User: The target is a cyclic nucleotide-binding domain-containing protein from Verrucomicrobiota.

Target sequence: MTEKVPTTEEFRAGNVIIRQGDHGRAFYVLEKGAVEVVKDDVVLNVLMFPGTIFGEVSAILGKPRTSCVRARMPTTVTKYEGIDLEALVSQHPEIAVKMLETLAGRLEHTTQKLTDSL

Starting minibinder sequence: QTPEEVFEKYSKEIIEALKEQAENEEILNPKLEILFLGLFYVKMQKYMKQGLSKKEAKKKILEYLAEETGVDPDKFEKIAKNVFKKEGYDYN

Co-folded model of the target and the binder:
Amino acid sequence: MTEKVPTTEEFRAGNVIIRQGDHGRAFYVLEKGAVEVVKDDVVLNVLMFPGTIFGEVSAILGKPRTSCVRARMPTTVTKYEGIDLEALVSQHPEIAVKMLETLAGRLEHTTQKLTDSL
Amino acid sequence: QTPEEVFEKYSKEIIEALKEQAENEEILNPKLEILFLGLFYVKMQKYMKQGLSKKEAKKKILEYLAEETGVDPDKFEKIAKNVFKKEGYDYN
């Protein structure tokens, strides 16, 4: 399996990291700063904790981006692309743990806040 | 922590969510869909490292899900085939 080396990317406030409707297969880990998740011009969430993963659902499932993600302030992310879930589990288990634990943790704490995106 | 340990830690929540959607033979929640794929890959790798063929490992995973949920394993196989095909992954 051929995969791209993760890259560090920096964004200024207002810069778009993920565009709603795009077919990108990259997902990101927030390293510094904050991003906001926007769908149809409505801010759905603000992500500000280092280690937070975003963009994973459409990247892994190969679906168009359902939301826009943009930097709320100067923001640093690590970009992962060219990695399917099988490779993630087998070759990058530390990243797989972050992604899967985030997803599984939401199931444990869900009362009524299932979101369809991000 | 390993991906296997994540599934062990949250197994009850994941199994309950899968049970709720398995009756319709598809997973509609995209995040649960990723967890299902992840579960399959994690267990597949574990069983194959133990010497099981790919076919034997898949059967064992389906039996595990059926036992935990009470749902017919054939429904889980249909779900797996659908999820893998829809996402461009190779189930076979």

All structures and outcomes here are computed predictions, with no measurements behind them.

What do E13L, A17V, L35F and Y89S together do to the minibinder's binding?

Advisor: They greatly impair predicted binding, and the design cannot be placed reliably on the target. In the starting design, binder L35 lies against target L100, L103, A104 and L107, while binder Y89 hydrogen-bonds to the backbone of target I60. Phenylalanine may crowd the first site and serine may fall short of the second, but neither substitution is isolated.

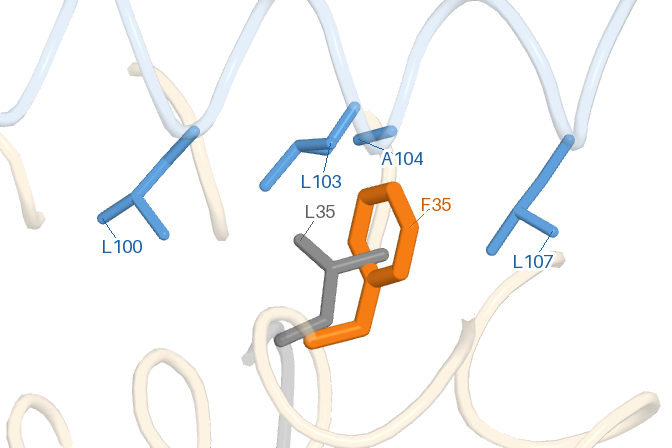
L35F is overlaid on the starting pose near target L100, L103, A104 and L107, with the old side chain gray, the new one orange and target residues blue. Each close-up shows one of several predicted models, with close polar atoms joined by dashes; the text follows the consensus of the predictions, so the two can differ.

User: How do P30E, K31D, V42I and F76W affect binding strength?

Advisor: Predicted strength increases, making this the best design so far. On binder helix 2, K31 sits near the like charge of target R106, whereas D31 forms a salt bridge with it. Binder P30 only grazes target V57 and L61; E30 rests against both and pairs with target K63. Binder I42 keeps the contact with target V89, and W76 makes no lasting contact. Charge matching is the likeliest explanation, though the substitutions arrive together.

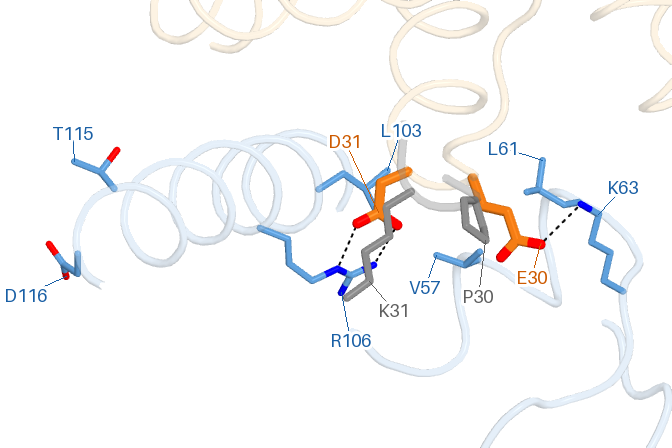
K31D and P30E are shown with target V57, L61, K63, L103 and R106.

User: Do I34D, L35I, Y41I and I42L give the target a stronger partner than the best design so far?

Advisor: No, a far weaker one is predicted, with no dependable placement. Binder I34 normally nestles among target V57, I60, L61, L85 and L103, where burying an aspartate's charge would be costly. Replacing binder Y41 also removes a ring lying across target L85, E86 and V89.

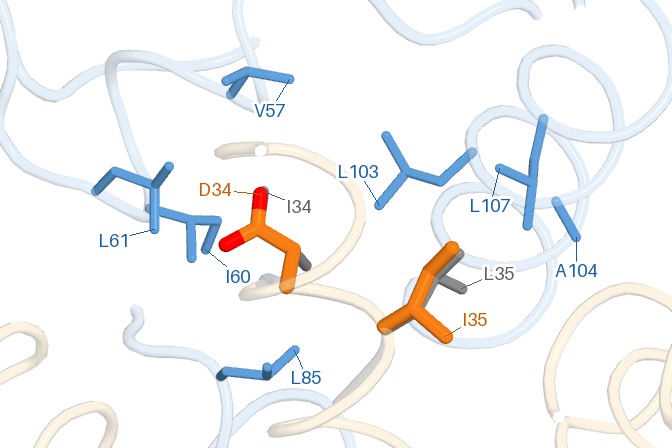
I34D and L35I are overlaid on the earlier pose near target V57, I60, L61, L103 and A104.

User: Evaluate P3R, E30R, L32Y and K86A: better binder, worse or equivalent?

Advisor: A far worse binder in the prediction, which finds no convincing arrangement. Binder P3, on helix 1, touches target P93 and V97, a nonpolar surface ill suited to arginine. E30R also turns the salt-bridge partner of target K63 into a like charge. Either could contribute.

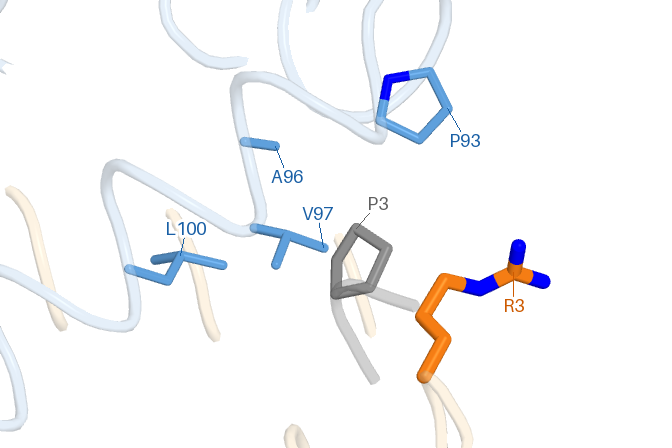
P3R is overlaid on the earlier pose beside target P93, A96, V97 and L100.

User: What does E33L do to binding?

Advisor: It enhances predicted binding and is carried forward. Binder E33 only brushes target L61 and K63, and L33 has no stable target contact, although binder P3 gains one with target A96. The contacts do not readily explain the gain; leucine may stabilize helix 2.

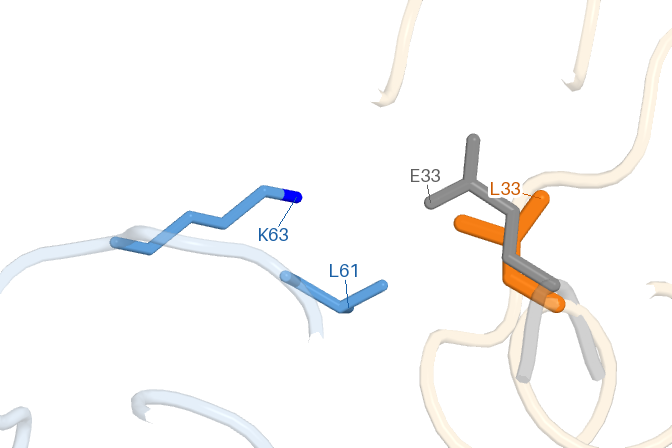
E33L is shown near target L61 and K63.

User: What is the impact of E13N, E30L, I34N and L35V on binding strength?

Advisor: Computed strength drops sharply, and the binder's position becomes uncertain. Binder E30 can no longer pair with target K63, a polar asparagine takes I34's place in the hydrophobic patch, and valine offers less reach than L35 toward target L103 and L107. Several losses probably add up.

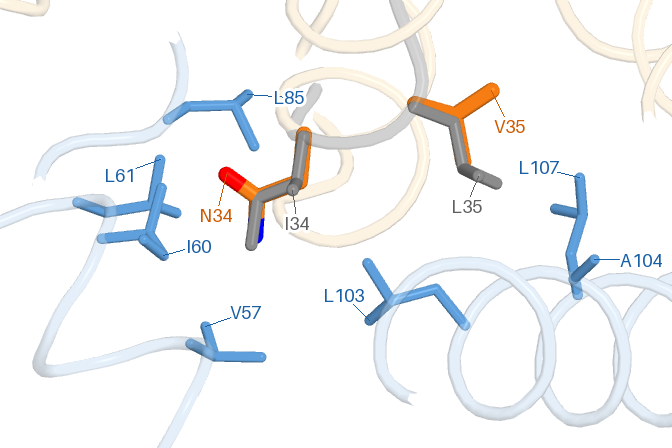
I34N and L35V are overlaid on the earlier pose near target V57, I60, L61, L103 and L107.

User: Do P3W, D31W, L37M and Y41K make a stronger partner?

Advisor: No, the predicted partner is much weaker and has no trustworthy fit. D31W removes the salt bridge to target R106, and P3W puts a large ring where proline meets target P93, A96 and V97. Y41K gives up the aromatic surface against target L85 and V89. Their separate effects are unknown.

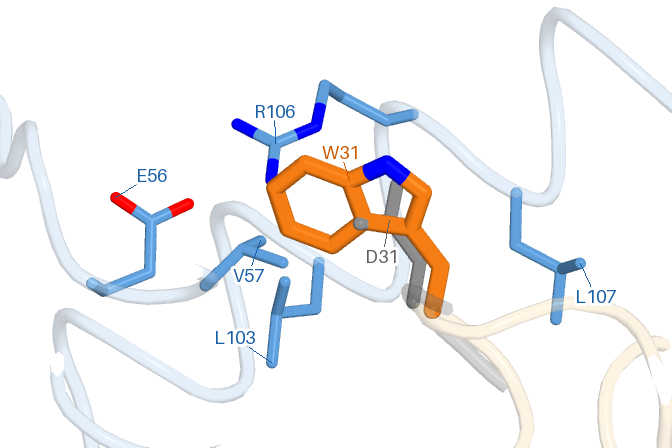
D31W is overlaid on the earlier pose near target E56, L103 and R106.

User: Are G38I, Q45Y, I79V and E87N together better, worse or equivalent?

Advisor: Better, by prediction, and this becomes the best design so far. Binder G38, on helix 2, has no side chain and hardly reaches target L85; I38 extends to target M99 and L100. Binder Y45 lies against target V89 and S90, which Q45 only skims. On helix 4, binder N87 keeps the contact with target L61, while V79 stays clear of the target. Filling hydrophobic space plausibly helps, but the credit belongs to the group.

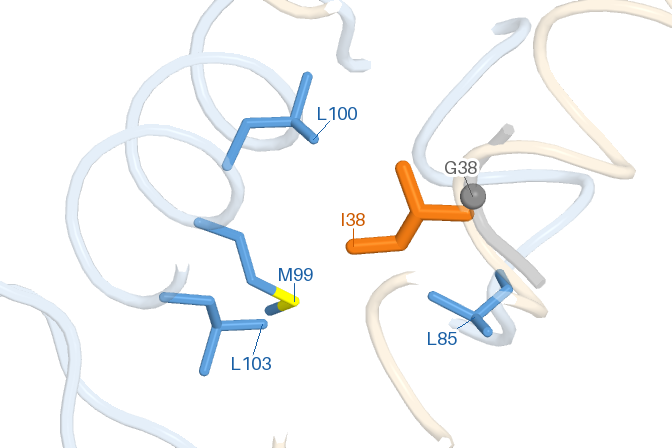
G38I is shown among target L85, M99, L100 and L103.

User: What does I38W do to binding?

Advisor: It impairs predicted binding. Tryptophan keeps isoleucine's contacts with target M99 and L100 and adds L85, L88, V89 and A96. However, binder E30 loses target V57, and binder I34 loses target E56. The large ring may shift helix 2, so touching more residues need not mean fitting better.

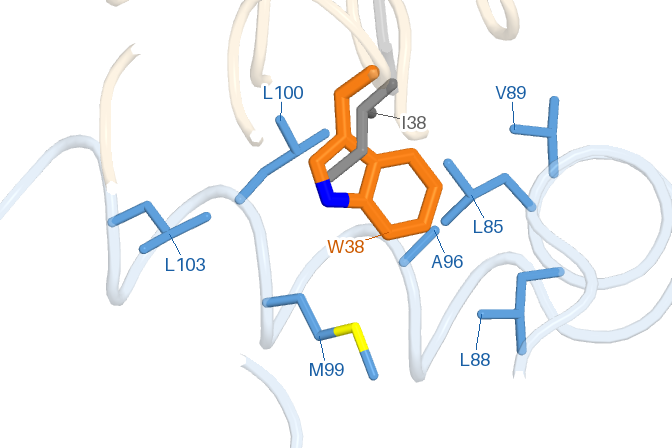
I38W is shown with target L85, L88, V89, A96, M99 and L100.

User: How do N24K, L33F, L37I and K85N affect binding strength?

Advisor: Predicted strength decreases. Binder positions 24 and 85 have no lasting target contact either way. Binder F33 and I37 meet target L61 and L85 respectively, as the leucines do in the best design so far. Elsewhere, binder I34, Y45 and N87 lose target E56, V89 and L61, suggesting that the new shapes disturb the fit.

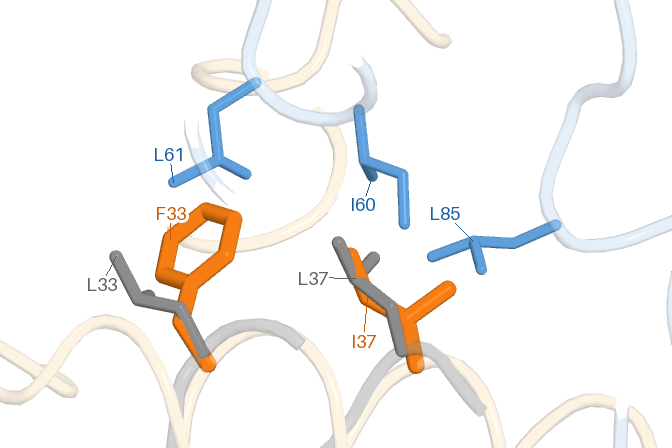
L37I and L33F are shown beside target I60, L61 and L85.

User: Does I42R give the target a stronger partner?

Advisor: No, a roughly equivalent one is predicted, so I42 stays. Arginine still touches target V89 and adds a hydrogen bond to its backbone, while binder helix 1 gains some contacts and loses others. Its long carbon stem may stand in for isoleucine.

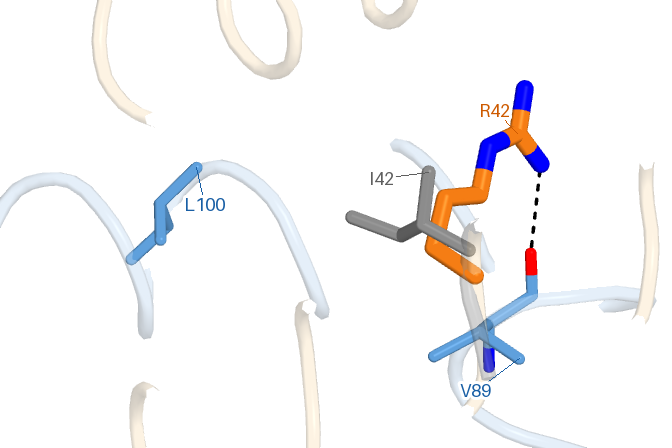
I42R is shown near target V89 and L100.

User: Evaluate V6K: better, worse or equivalent?

Advisor: Far worse in the prediction. Binder V6, on helix 1, sits against target V97 and L100, whereas K6 only grazes V97 and E101, forming no salt bridge. Binder P3 also loses target P93, A96 and V97. A long, charged side chain on this nonpolar patch appears to dislodge the start of the helix.

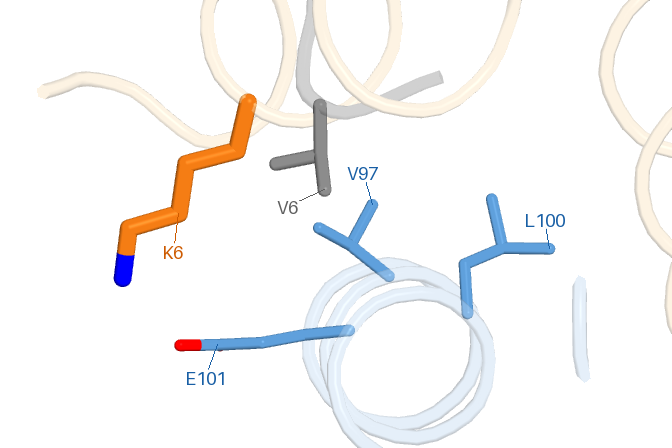
V6K is shown with target V97, L100 and E101.

User: What do P3A, F7Y, I34T and L35I do to binding?

Advisor: They impair modelled binding. The smaller, more polar binder T34 keeps target I60 and L103 but loses E56, V57 and L61. Binder A3 gives up proline's close fit against target P93, A96 and V97, and Y7 loses a faint contact with target L100. Binder I35 gains L100, but thinner hydrophobic coverage elsewhere probably outweighs that.

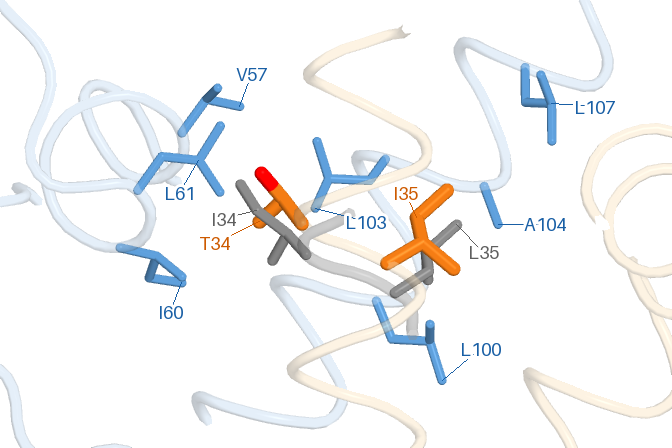
I34T and L35I are shown with target V57, I60, L61, L100 and L103.

User: What is the impact of E13Q, D31E, Y41F and Y89Q?

Advisor: Predicted strength is essentially unaffected, and the design is not carried forward. Binder E31 preserves the salt bridge to target R106, and F41 keeps tyrosine's contacts with target L85, E86 and V89. Binder Q13 and Q89 lose backbone hydrogen bonds to target E108 and I60 respectively. Those bonds may be dispensable, or offset by removing the repulsion between binder E13 and target E108.

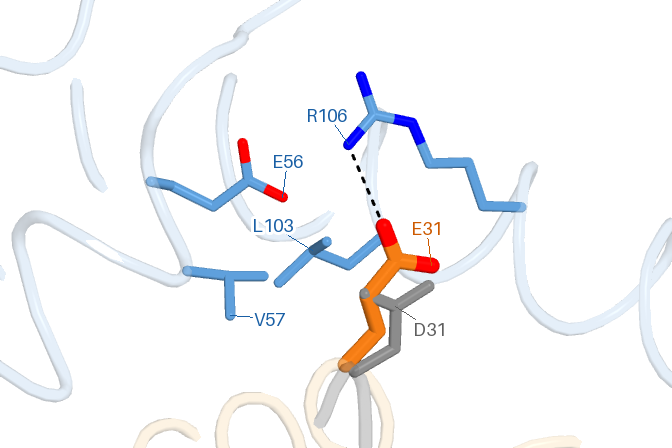
D31E is shown with target E56, V57, L103 and R106.

User: Do Q1N, I14F, E30D and Y41F make a stronger partner?

Advisor: No, a weaker one is predicted. Binder D30 keeps the salt bridge to target K63, F41 retains its neighbors, and N1 remains peripheral. Binder I14 only brushes target L107, whereas F14 presses against L100, A104 and L107. Binder E13 also loses its close fit to target E108, and Y45 loses target V89. The added bulk may shift helix 1, though the cause is unresolved.

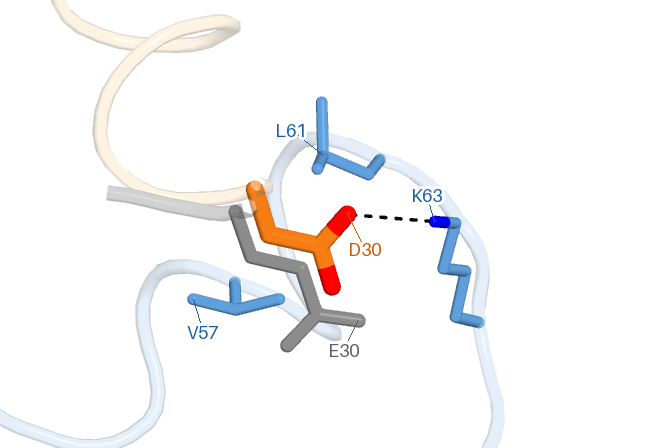
E30D is shown beside target V57, L61 and K63.

User: Are E13H, L32Q, L37Y and I38Y better, worse or equivalent?

Advisor: The computed result is far worse. Binder Y38 reaches target L85 and V89 and hydrogen-bonds to the backbone of A96, but loses M99. Binder H13 and Q32 retain only glancing contacts with target E108 and L107 respectively, while Y37 still meets target L85. As with tryptophan, a ring at position 38 may be too large, although the loosened contacts could also matter.

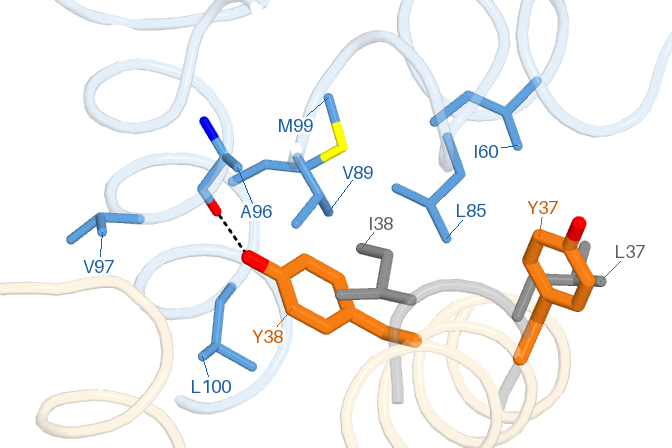
I38Y and L37Y are shown with target L85, V89, A96, M99 and L100.

User: What does L35F do on its own?

Advisor: It impairs predicted binding. In the best design so far, binder L35 rests on target L103. Phenylalanine adds L100, A104 and L107, but binder E13 loses its close fit to target E108. The ring may wedge the surfaces apart where leucine fits comfortably.

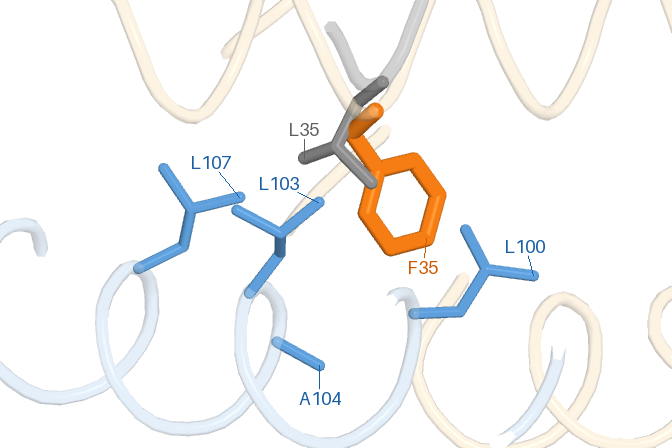
L35F is shown with target L100, L103, A104 and L107.

User: How does I42V affect binding strength?

Advisor: Predicted strength is about the same, so I42 remains. Valine still touches target V89, although binder Y41 loses that contact. Position 42 appears tolerant, which suggests that the earlier V42I contributes little.

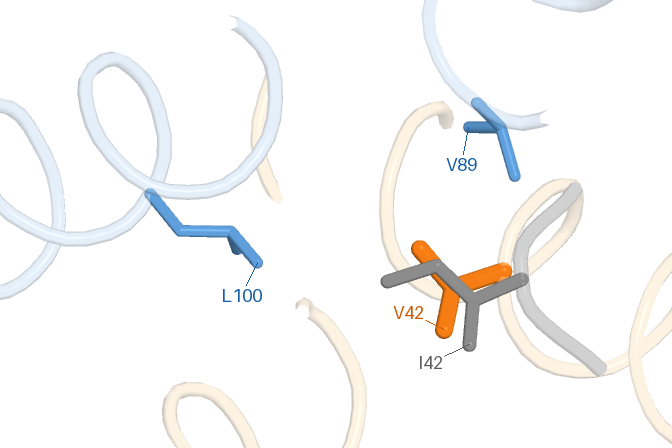
I42V is shown near target V89 and L100.

User: Does Y45F give the target a stronger partner?

Advisor: No, an equivalent one is predicted, and Y45 stays. Phenylalanine keeps the contacts with target V89 and S90 and adds E86, so the tyrosine hydroxyl seems unnecessary.

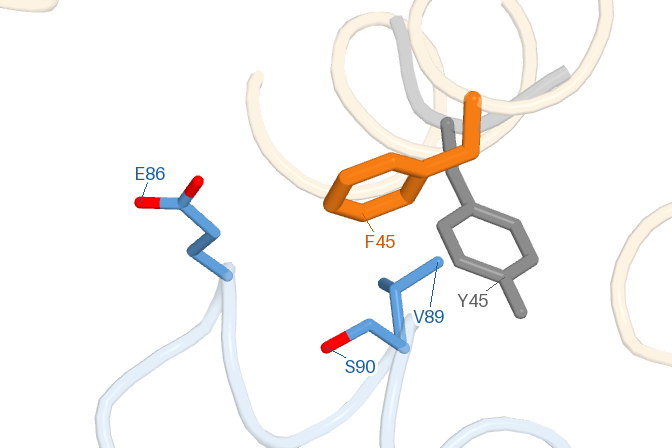
Y45F is shown beside target E86, V89 and S90.

User: Which design is best overall, and what does this target want from a binder?

Advisor: The best carries P30E, K31D, E33L, G38I, V42I, Q45Y, F76W, I79V and E87N. It is predicted to bind far better than the start, with a confidently modelled interface.

Final sequence: QTPEEVFEKYSKEIIEALKEQAENEEILNEDLLILFLILFYIKMYKYMKQGLSKKEAKKKILEYLAEETGVDPDKWEKVAKNVFKKNGYDYN

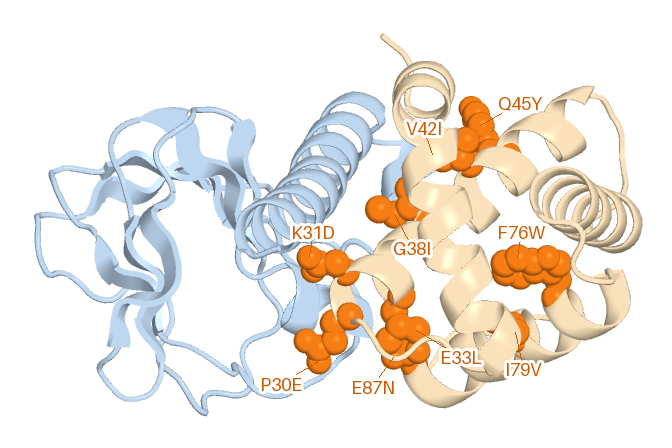
The final complex is shown with the target pale blue, the binder pale orange and the side chains that differ from the start as orange spheres.

The predictions favor medium-sized aliphatic side chains along binder helix 2: I34 against target V57, I60, L61 and L103, L35 against L103, and I38 against M99 and L100. Leucine also beats glutamate at binder position 33. On helix 1, compact, nonpolar P3 and V6 suit the patch around target V97.

Around this core, the favored designs have acidic residues at binder positions 30 and 31, facing target K63 and R106, and aromatic rings at 41 and 45, beside target V89. Binder position 42 accepts valine, isoleucine or arginine.

The predictions disfavor lysine at binder position 6, phenylalanine at 35 and tryptophan at 38. Combined substitutions also argue against polar residues at 34, replacing P3, or losing the acids at 30 and 31. They favor matching charges and filling hydrophobic space without overfilling it.